# Tuning an antibody Fv against the cyanophage Pam3 plug protein gp18

The binder covers a patch of gp18 made of a β-strand, neighbouring hydrophobic and aromatic side chains, and a short helix near the N-terminus. The target is the gp18 domain-containing protein of the cyanophage Pam3 baseplate plug. All structures and binding changes here come from computation, not experiment.

Target sequence: MAILGNIDINTFTKIYEIELSQEPNQSFDMYLGDDSFKFDIRTYAGNQTRINIKANDEVIVNYAPVNTAMVNLNYFSNFKKGAFFFWQNENKIIENPNFENFGNGLKLYYGSF

Starting Fv: VH: QVQLVQSGAEVKKPGSSVKVSCKASGGTIRDYVISWVRQAPGQGLEWMGWIIPFLDLTNYAQKFQGRVIITADESSNTAYMELNSLKSEDTAVYYCAKQPSDLEFYSDSTTDLNEAIWGQGTMVTVSS VL: DIVLTQTPLSLPVSLGDQASISCRSSQSLLHSNGNTYLHWYLQKPGQSPKLLIYKVSNRASGVPDRFSGSGSGTDFTLKISRVEAEDLGVYFCSQFNLSTPQTFGAGTKLELK

Modelled complex:
Amino acid sequence: MAILGNIDINTFTKIYEIELSQEPNQSFDMYLGDDSFKFDIRTYAGNQTRINIKANDEVIVNYAPVNTAMVNLNYFSNFKKGAFFFWQNENKIIENPNFENFGNGLKLYYGSF
Amino acid sequence: QVQLVQSGAEVKKPGSSVKVSCKASGGTIRDYVISWVRQAPGQGLEWMGWIIPFLDLTNYAQKFQGRVIITADESSNTAYMELNSLKSEDTAVYYCAKQPSDLEFYSDSTTDLNEAIWGQGTMVTVSS
Amino acid sequence: DIVLTQTPLSLPVSLGDQASISCRSSQSLLHSNGNTYLHWYLQKPGQSPKLLIYKVSNRASGVPDRFSGSGSGTDFTLKISRVEAEDLGVYFCSQFNLSTPQTFGAGTKLELK
């Protein structure tokens, strides 16, 4: 099935993997296609890891919780050129996904339309 | 040129399992959607499932759900299809294939998205 | 599942004949992006299938121009303008776009009279 969570991978023309370190707090920039993105990942008390994404200096994901179901993190934003989502290909439910899962089964992706 | 080279023919007893390998050369398996398709003697083609190694994402035909496991190992550039609880009806040639797709994964791939690449096929015979 | 119905199932010809093979889909194969993911394959005896036509009418690399594909929606046709000995074998239509289980027609055997 190409639709998982609210992501239909058949709508993308290109998918990128955004490599995350297993650091509880990290920030970095990158270009994906013609757009500039800034990522800020912060972990709060109780290992509550959240992600902030700016596209061309405009916030499109405002410290959203990390999750494991292919959910478009920027669904309600003004940025319509693509979708950011986390994914883990296992049937095991991770009850509190956090920075310790990055690169250890949980990865961040960007799909451009 | 990208090629998919499969493991050799196998003869299996009912109730056992088989694992067929599919090694890519001239390209990177991470960049493909790899399908597994079988063909029983004198019959048509039957899709079993696909894997997208880039996403570590699998999808199985309902007929094979629970019996088939499709995996990929990027370090060996090889995809695998394992079929469990074999029956005589599973006697077939098993193919791995990269099929035409509009979806590109960010990589150094030289493979044309509109090309199809099929392995040579692996005969699996299930008999008492 | 999308059912593909091929006609005829057997097509006897003489070398040099024109040949025409039909594939009918149980539902439209037109994707919202404007593409139609209907492909044609040839399987010669003892060989794996080889792609002839992708997305209805596009010849794959190295396929002679005597092969042409046409159609839209649910009705598709493969034509061979002058059959050569190397064209003998079984022709399959297939649909594949990641959104649905891939399916194949039952095949059309192109054989000498």

Residues are numbered sequentially along each chain, without an antibody numbering scheme. At the start, heavy-chain CDR-H3 pairs its backbone with target T13 and I15, CDR-H2 covers target I9, I15, W87 and Y109, and the light chain reaches target N10. Each mutant is compared with the parent sequence, meaning the best design so far.

## Heavy-chain F54V

Heavy-chain F54, in CDR-H2, lies against target I15, Y16, E17 and Y109, and its backbone hydrogen-bonds to Y109. With valine here, the mutant is predicted to bind more weakly and is dropped.

Valine only grazes target E17. The Fv moves, and heavy-chain R30 loses its salt bridge to E17. Valine is probably too short to span the surface the ring covers.

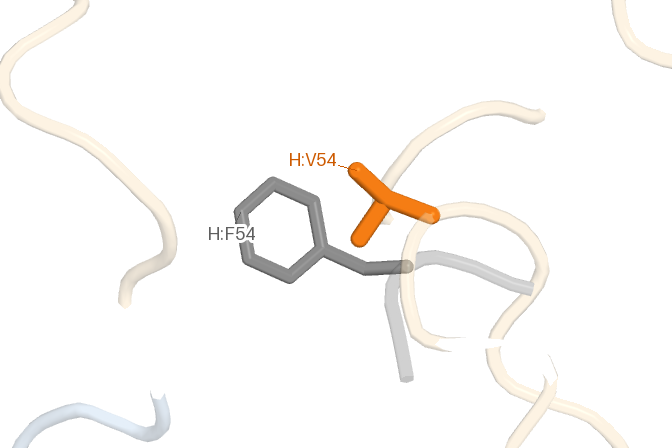
Heavy-chain F54V, with the old binder laid onto the new pose, the old side chain gray and the new one orange; target residues, blue in close-ups, are too distant to be drawn. Each close-up shows one of several predicted models, with close polar atoms joined by dashes; the text follows the consensus of the predictions, so the two can differ.

## Heavy-chain Y106L

In CDR-H3, heavy-chain Y106 rests on target Y16 and shares a backbone hydrogen bond with target I15. Leucine leaves predicted binding about the same, so the parent sequence stays.

Both contacts survive, which suggests that neither needs an aromatic ring.

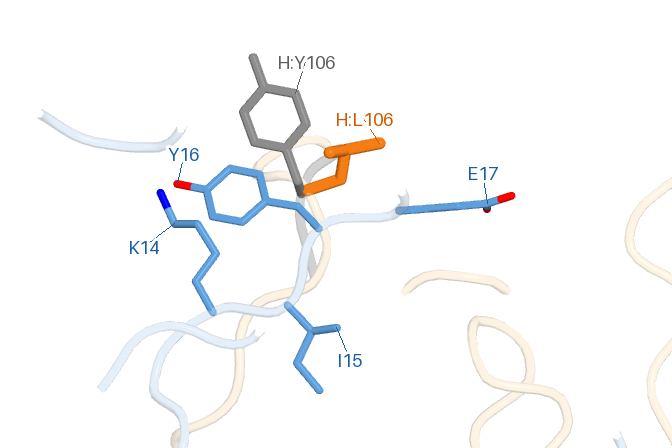
Heavy-chain Y106L beside target K14, I15, Y16 and E17.

## Heavy-chain N59F and light-chain L98F

Heavy-chain N59, in CDR-H2, hydrogen-bonds to the backbone of target M1. Light-chain L98, in CDR-L3, just brushes target A2, I9 and N10. The double mutant is predicted to bind more tightly and becomes the parent sequence.

Heavy-chain F59 trades the hydrogen bond for nonpolar contact with M1. Light-chain F98 settles against A2, I9 and N10, with backbone hydrogen bonds to A2 and N10. Better coverage of the target's N-terminal region is a plausible reason, though neither mutation can be credited alone.

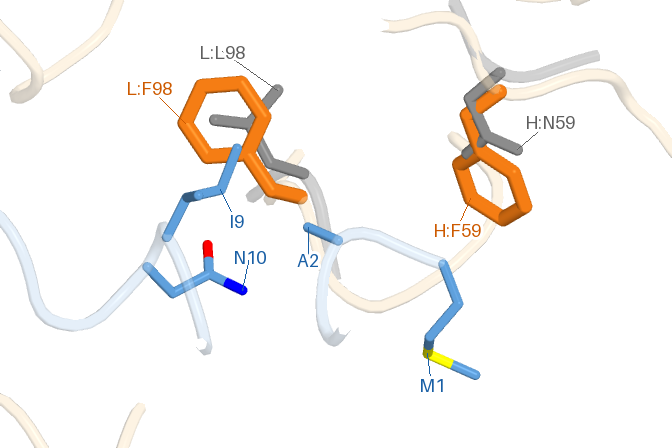
Light-chain L98F and heavy-chain N59F with target M1, A2, I9 and N10.

## Heavy-chain L55W

Heavy-chain L55, in CDR-H2, sits against target I15 and Y109, and its backbone hydrogen-bonds to target W87. The predicted effect of tryptophan is strongly negative, and the mutation is discarded.

The complex cannot be modelled reliably, so there are no new contacts to interpret. The indole may simply be too large for this hydrophobic site.

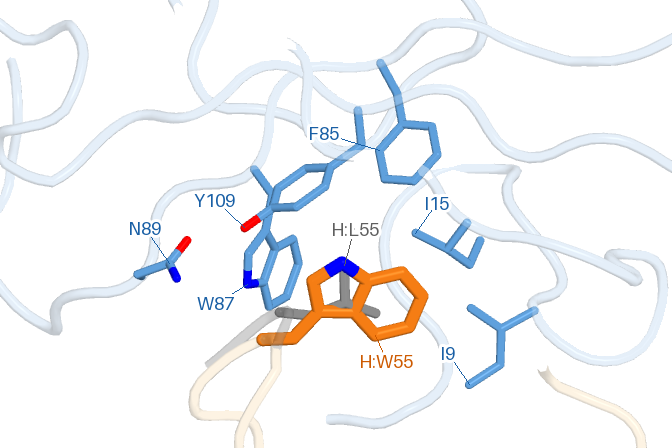
Heavy-chain L55W among target I9, I15, F85, W87, N89 and Y109.

## Heavy-chain I29L and L55F

Heavy-chain I29, in CDR-H1, has no consistent contact with the target, while heavy-chain L55 touches target I15, W87 and Y109. This pair is predicted to bind much more weakly and is not kept.

Heavy-chain L29 stays off the target. Heavy-chain F55 reaches target I9, I15, F85, W87 and Y109 and keeps the bond to W87, so the contacts do not explain the loss. The ring may crowd the site, or I29L may disturb the loops from within.

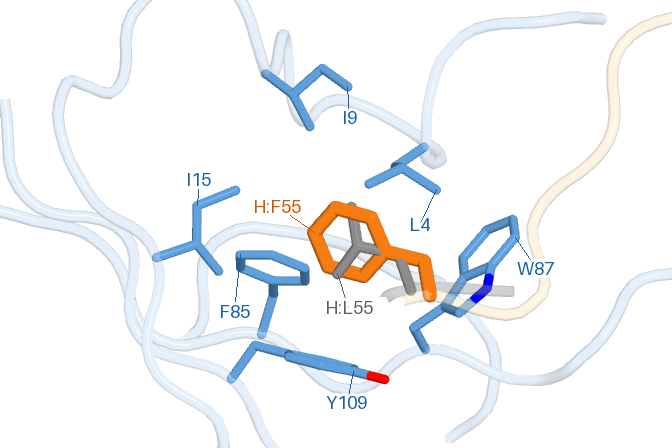
Heavy-chain L55F with target L4, I9, I15, F85, W87 and Y109.

## Light-chain F98W

Light-chain F98 covers target A2, I9 and N10 and makes backbone hydrogen bonds to A2 and N10. Enlarging it to tryptophan has a negative predicted effect, so phenylalanine stays.

Tryptophan still meets I9 and N10 but loses A2 and both bonds. Heavy-chain D56 also loses its backbone bond to target N89. The larger ring probably keeps the loop from seating as closely.

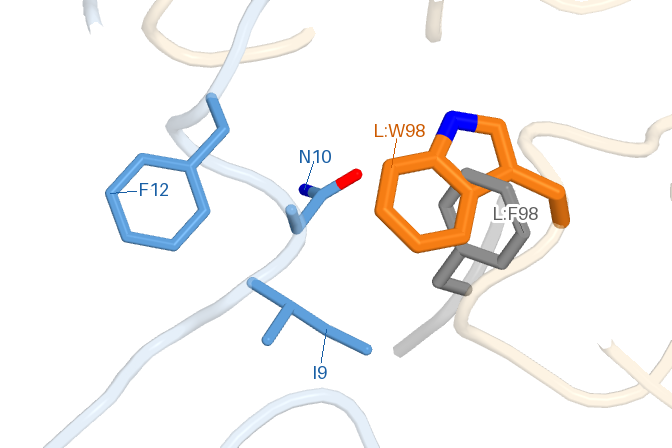
Light-chain F98W near target I9, N10 and F12, with the old binder laid onto the new pose.

## Heavy-chain F54Y and light-chain T100P

Heavy-chain F54 spans target I15, Y16, E17 and Y109, whereas light-chain T100, in CDR-L3, makes no lasting target contact. Together the mutations are predicted to tighten binding, and both enter the parent sequence.

Tyrosine keeps the ring's contacts and adds a hydrogen bond to the backbone of E17. Heavy-chain L57 gains target M70, although heavy-chain F59 leaves target M1 and light-chain F98 and S99 lose hydrogen bonds to target N10. The hydroxyl is an appealing explanation, but the proline, though off the target, could help by stiffening its loop.

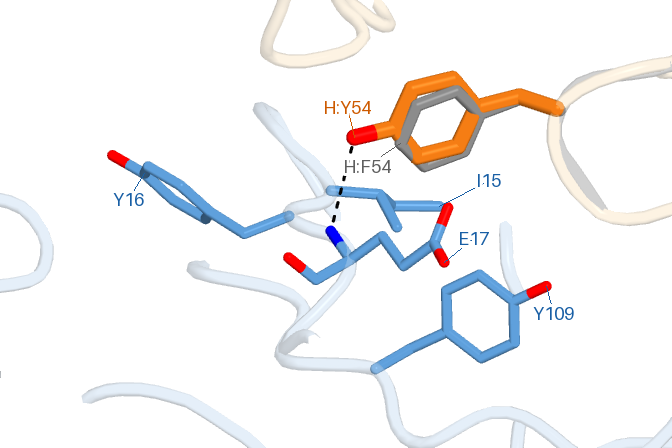
Heavy-chain F54Y against target I15, Y16, E17 and Y109.

## Heavy-chain L55V and light-chain N97Y

Heavy-chain L55 now contacts target I15, F85 and Y109 and bonds to target W87. Light-chain N97, in CDR-L3, only skims target N10. The mutant is predicted to bind far more weakly and is set aside.

Light-chain Y97 gets no better hold on N10. Heavy-chain V55 touches target I15, Y16 and Y109, and as the Fv repositions, its backbone bond switches from W87 to Y109. Heavy-chain Y54 loses its own bond to Y109. Valine may underfill the site, although the light-chain mutation could share the blame.

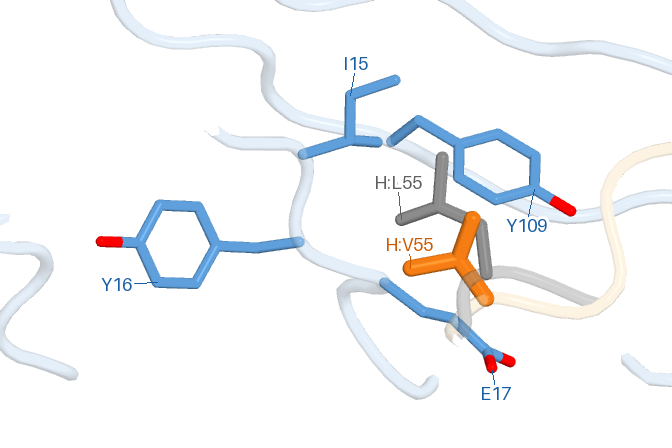
Heavy-chain L55V with target I15, Y16, E17 and Y109, the old binder laid onto the new pose.

## Heavy-chain Y106V

Heavy-chain Y106 leans on target K14 and Y16 while pairing its backbone with target I15. For valine the predicted effect is positive, and the mutation is carried forward.

Its own partners are unchanged. Elsewhere, heavy-chain Y54 gains a hydrogen bond to the backbone of I15, heavy-chain F59 regains target M1, and heavy-chain L103 reaches target I9. Unlike tyrosine and leucine, valine is compact and β-branched, which may suit the strand pairing and let the loops settle.

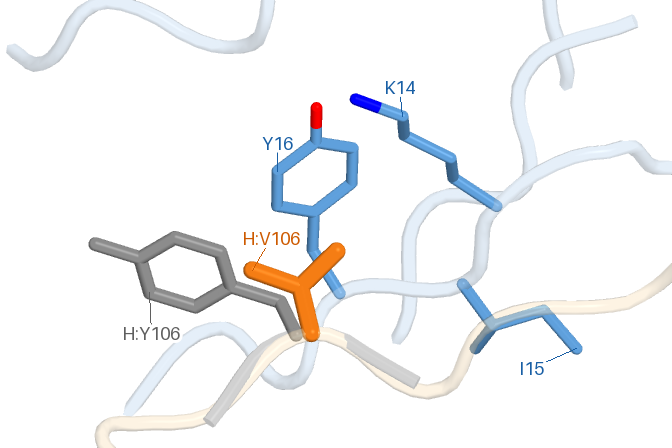
Heavy-chain Y106V alongside target K14, I15 and Y16.

## Heavy-chain V106P and light-chain P101G

Heavy-chain V106 contacts target K14 and Y16 and bonds to the backbone of target I15. Light-chain P101, in CDR-L3, makes no regular target contact. Predicted binding is weaker, and the parent sequence stands.

Neither new residue engages the target. The Fv shifts, and the salt bridge from heavy-chain R30 to target E17 breaks. Proline lacks a backbone NH, so it likely interrupts the strand pairing, while glycine may also loosen CDR-L3.

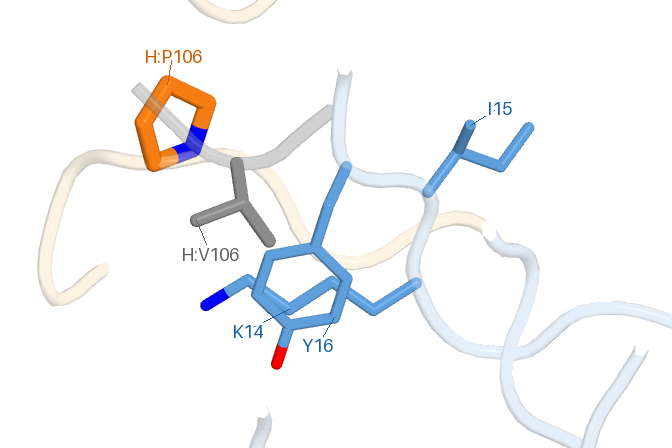
Heavy-chain V106P near target K14, I15 and Y16.

## Heavy-chain L57Y

Heavy-chain L57, in CDR-H2, rests against target M70 and W87. Tyrosine makes little predicted difference and is not adopted.

It keeps W87 and exchanges M70 for target L4, while light-chain H31 loses contact with target N10. There seems to be room for a ring here, but no net reward.

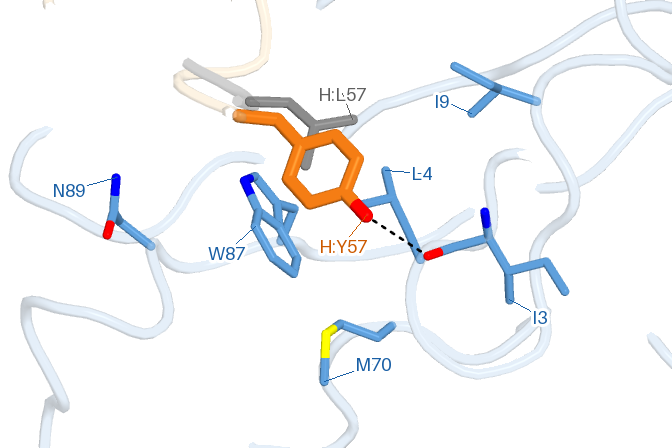
Heavy-chain L57Y with target I3, L4, I9, M70, W87 and N89.

## Heavy-chain V106Y and N114D

Heavy-chain V106 lies along target K14, I15 and Y16, while heavy-chain N114, also in CDR-H3, has no stable target contact. The predicted effect is strongly negative, so neither mutation is retained.

Tyrosine hardly reaches K14 and lacks the backbone bond to I15. Heavy-chain L57 loses target M70, and heavy-chain L103 loses target I9. Tyrosine supported the strand pairing earlier, so reversion alone is an incomplete explanation. The aspartate, though off the target, may alter the loop's shape.

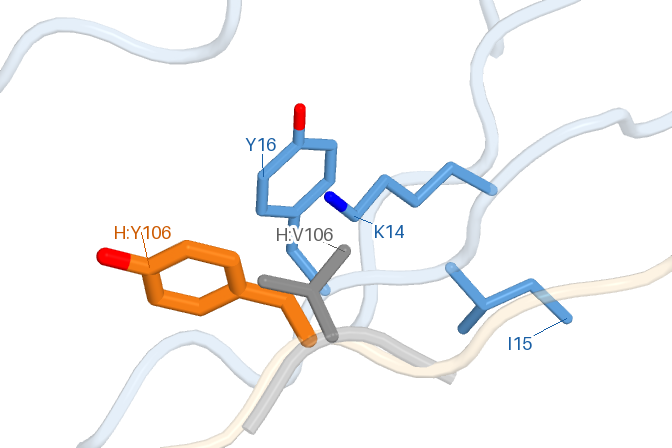
Heavy-chain V106Y next to target K14, I15 and Y16.

## Heavy-chain L103S

Heavy-chain L103, in CDR-H3, nestles among target I9, F12, T13, K14 and I15. With serine, the Fv is predicted to bind much more weakly, and leucine is kept.

Serine loses all these contacts. The Fv moves, separating heavy-chain Y54 from I15 and breaking the salt bridge to target E17. Leucine appears to be a hydrophobic anchor that a small polar side chain cannot replace.

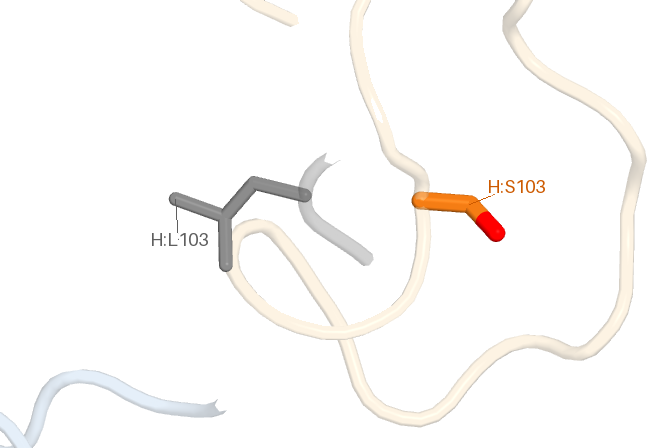
Heavy-chain L103S, with the old binder laid onto the new pose and no target residue near enough to draw.

## Heavy-chain R30F and D56E

Heavy-chain R30, in CDR-H1, forms a salt bridge with target E17 but also sits near the positive charge of target K107. Heavy-chain D56, in CDR-H2, hydrogen-bonds to target N89 through both side chain and backbone. This mutant is predicted to bind more weakly and is left behind.

Heavy-chain F30 finds no partner, and heavy-chain E56 gives up N89 for a salt bridge with K107. Heavy-chain L57 swaps target M70 for L4. The new charge pair apparently does not repay the lost interactions, though the two mutations' costs cannot be separated.

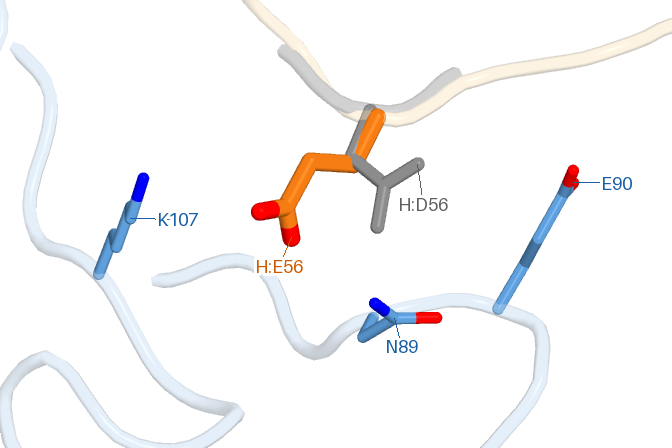
Heavy-chain D56E with target N89, E90 and K107.

## The resulting design

The best design carries heavy-chain F54Y, N59F and Y106V with light-chain L98F and T100P. It is predicted to bind much more tightly than the starting Fv, and its interface is modelled with confidence.

Final Fv: VH: QVQLVQSGAEVKKPGSSVKVSCKASGGTIRDYVISWVRQAPGQGLEWMGWIIPYLDLTFYAQKFQGRVIITADESSNTAYMELNSLKSEDTAVYYCAKQPSDLEFVSDSTTDLNEAIWGQGTMVTVSS VL: DIVLTQTPLSLPVSLGDQASISCRSSQSLLHSNGNTYLHWYLQKPGQSPKLLIYKVSNRASGVPDRFSGSGSGTDFTLKISRVEAEDLGVYFCSQFNFSPPQTFGAGTKLELK

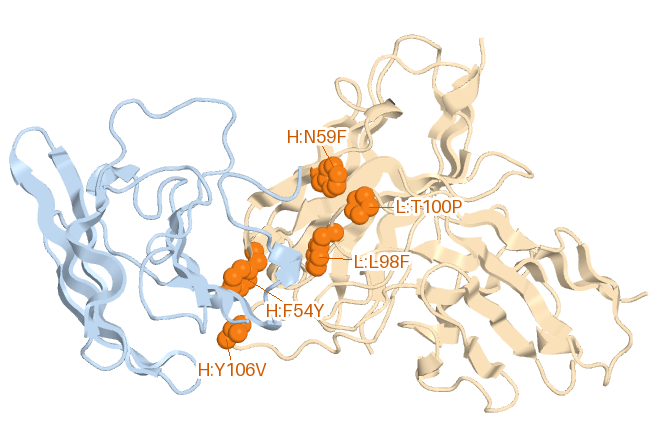
The whole final complex, with the target pale blue, the binder pale orange and the side chains that differ from the start as orange spheres.

## What this target wants from a binder

The predictions favor a CDR-H3 that pairs with the target strand at T13 and I15 through the backbones of heavy-chain E104 and V106. Leucine at heavy-chain 103 anchors this loop, and valine at 106 does better than tyrosine. Avoid serine at the first position and probably proline at the second.

Over target I15 and Y109, they favor an aromatic ring at heavy-chain 54, tyrosine in the best design, and leucine at 55. Every mutant with a larger or smaller residue at 55 fares much worse, though only tryptophan is tested alone. Heavy-chain 57 accepts leucine or tyrosine.

Near the target's N-terminus, the favored pair is phenylalanine at heavy-chain 59 and light-chain 98, where tryptophan appears too bulky. Among polar contacts, the predictions favor keeping heavy-chain R30 against target E17 and heavy-chain D56 against target N89. Extra bulk or a new salt bridge does not by itself improve predicted binding on this surface.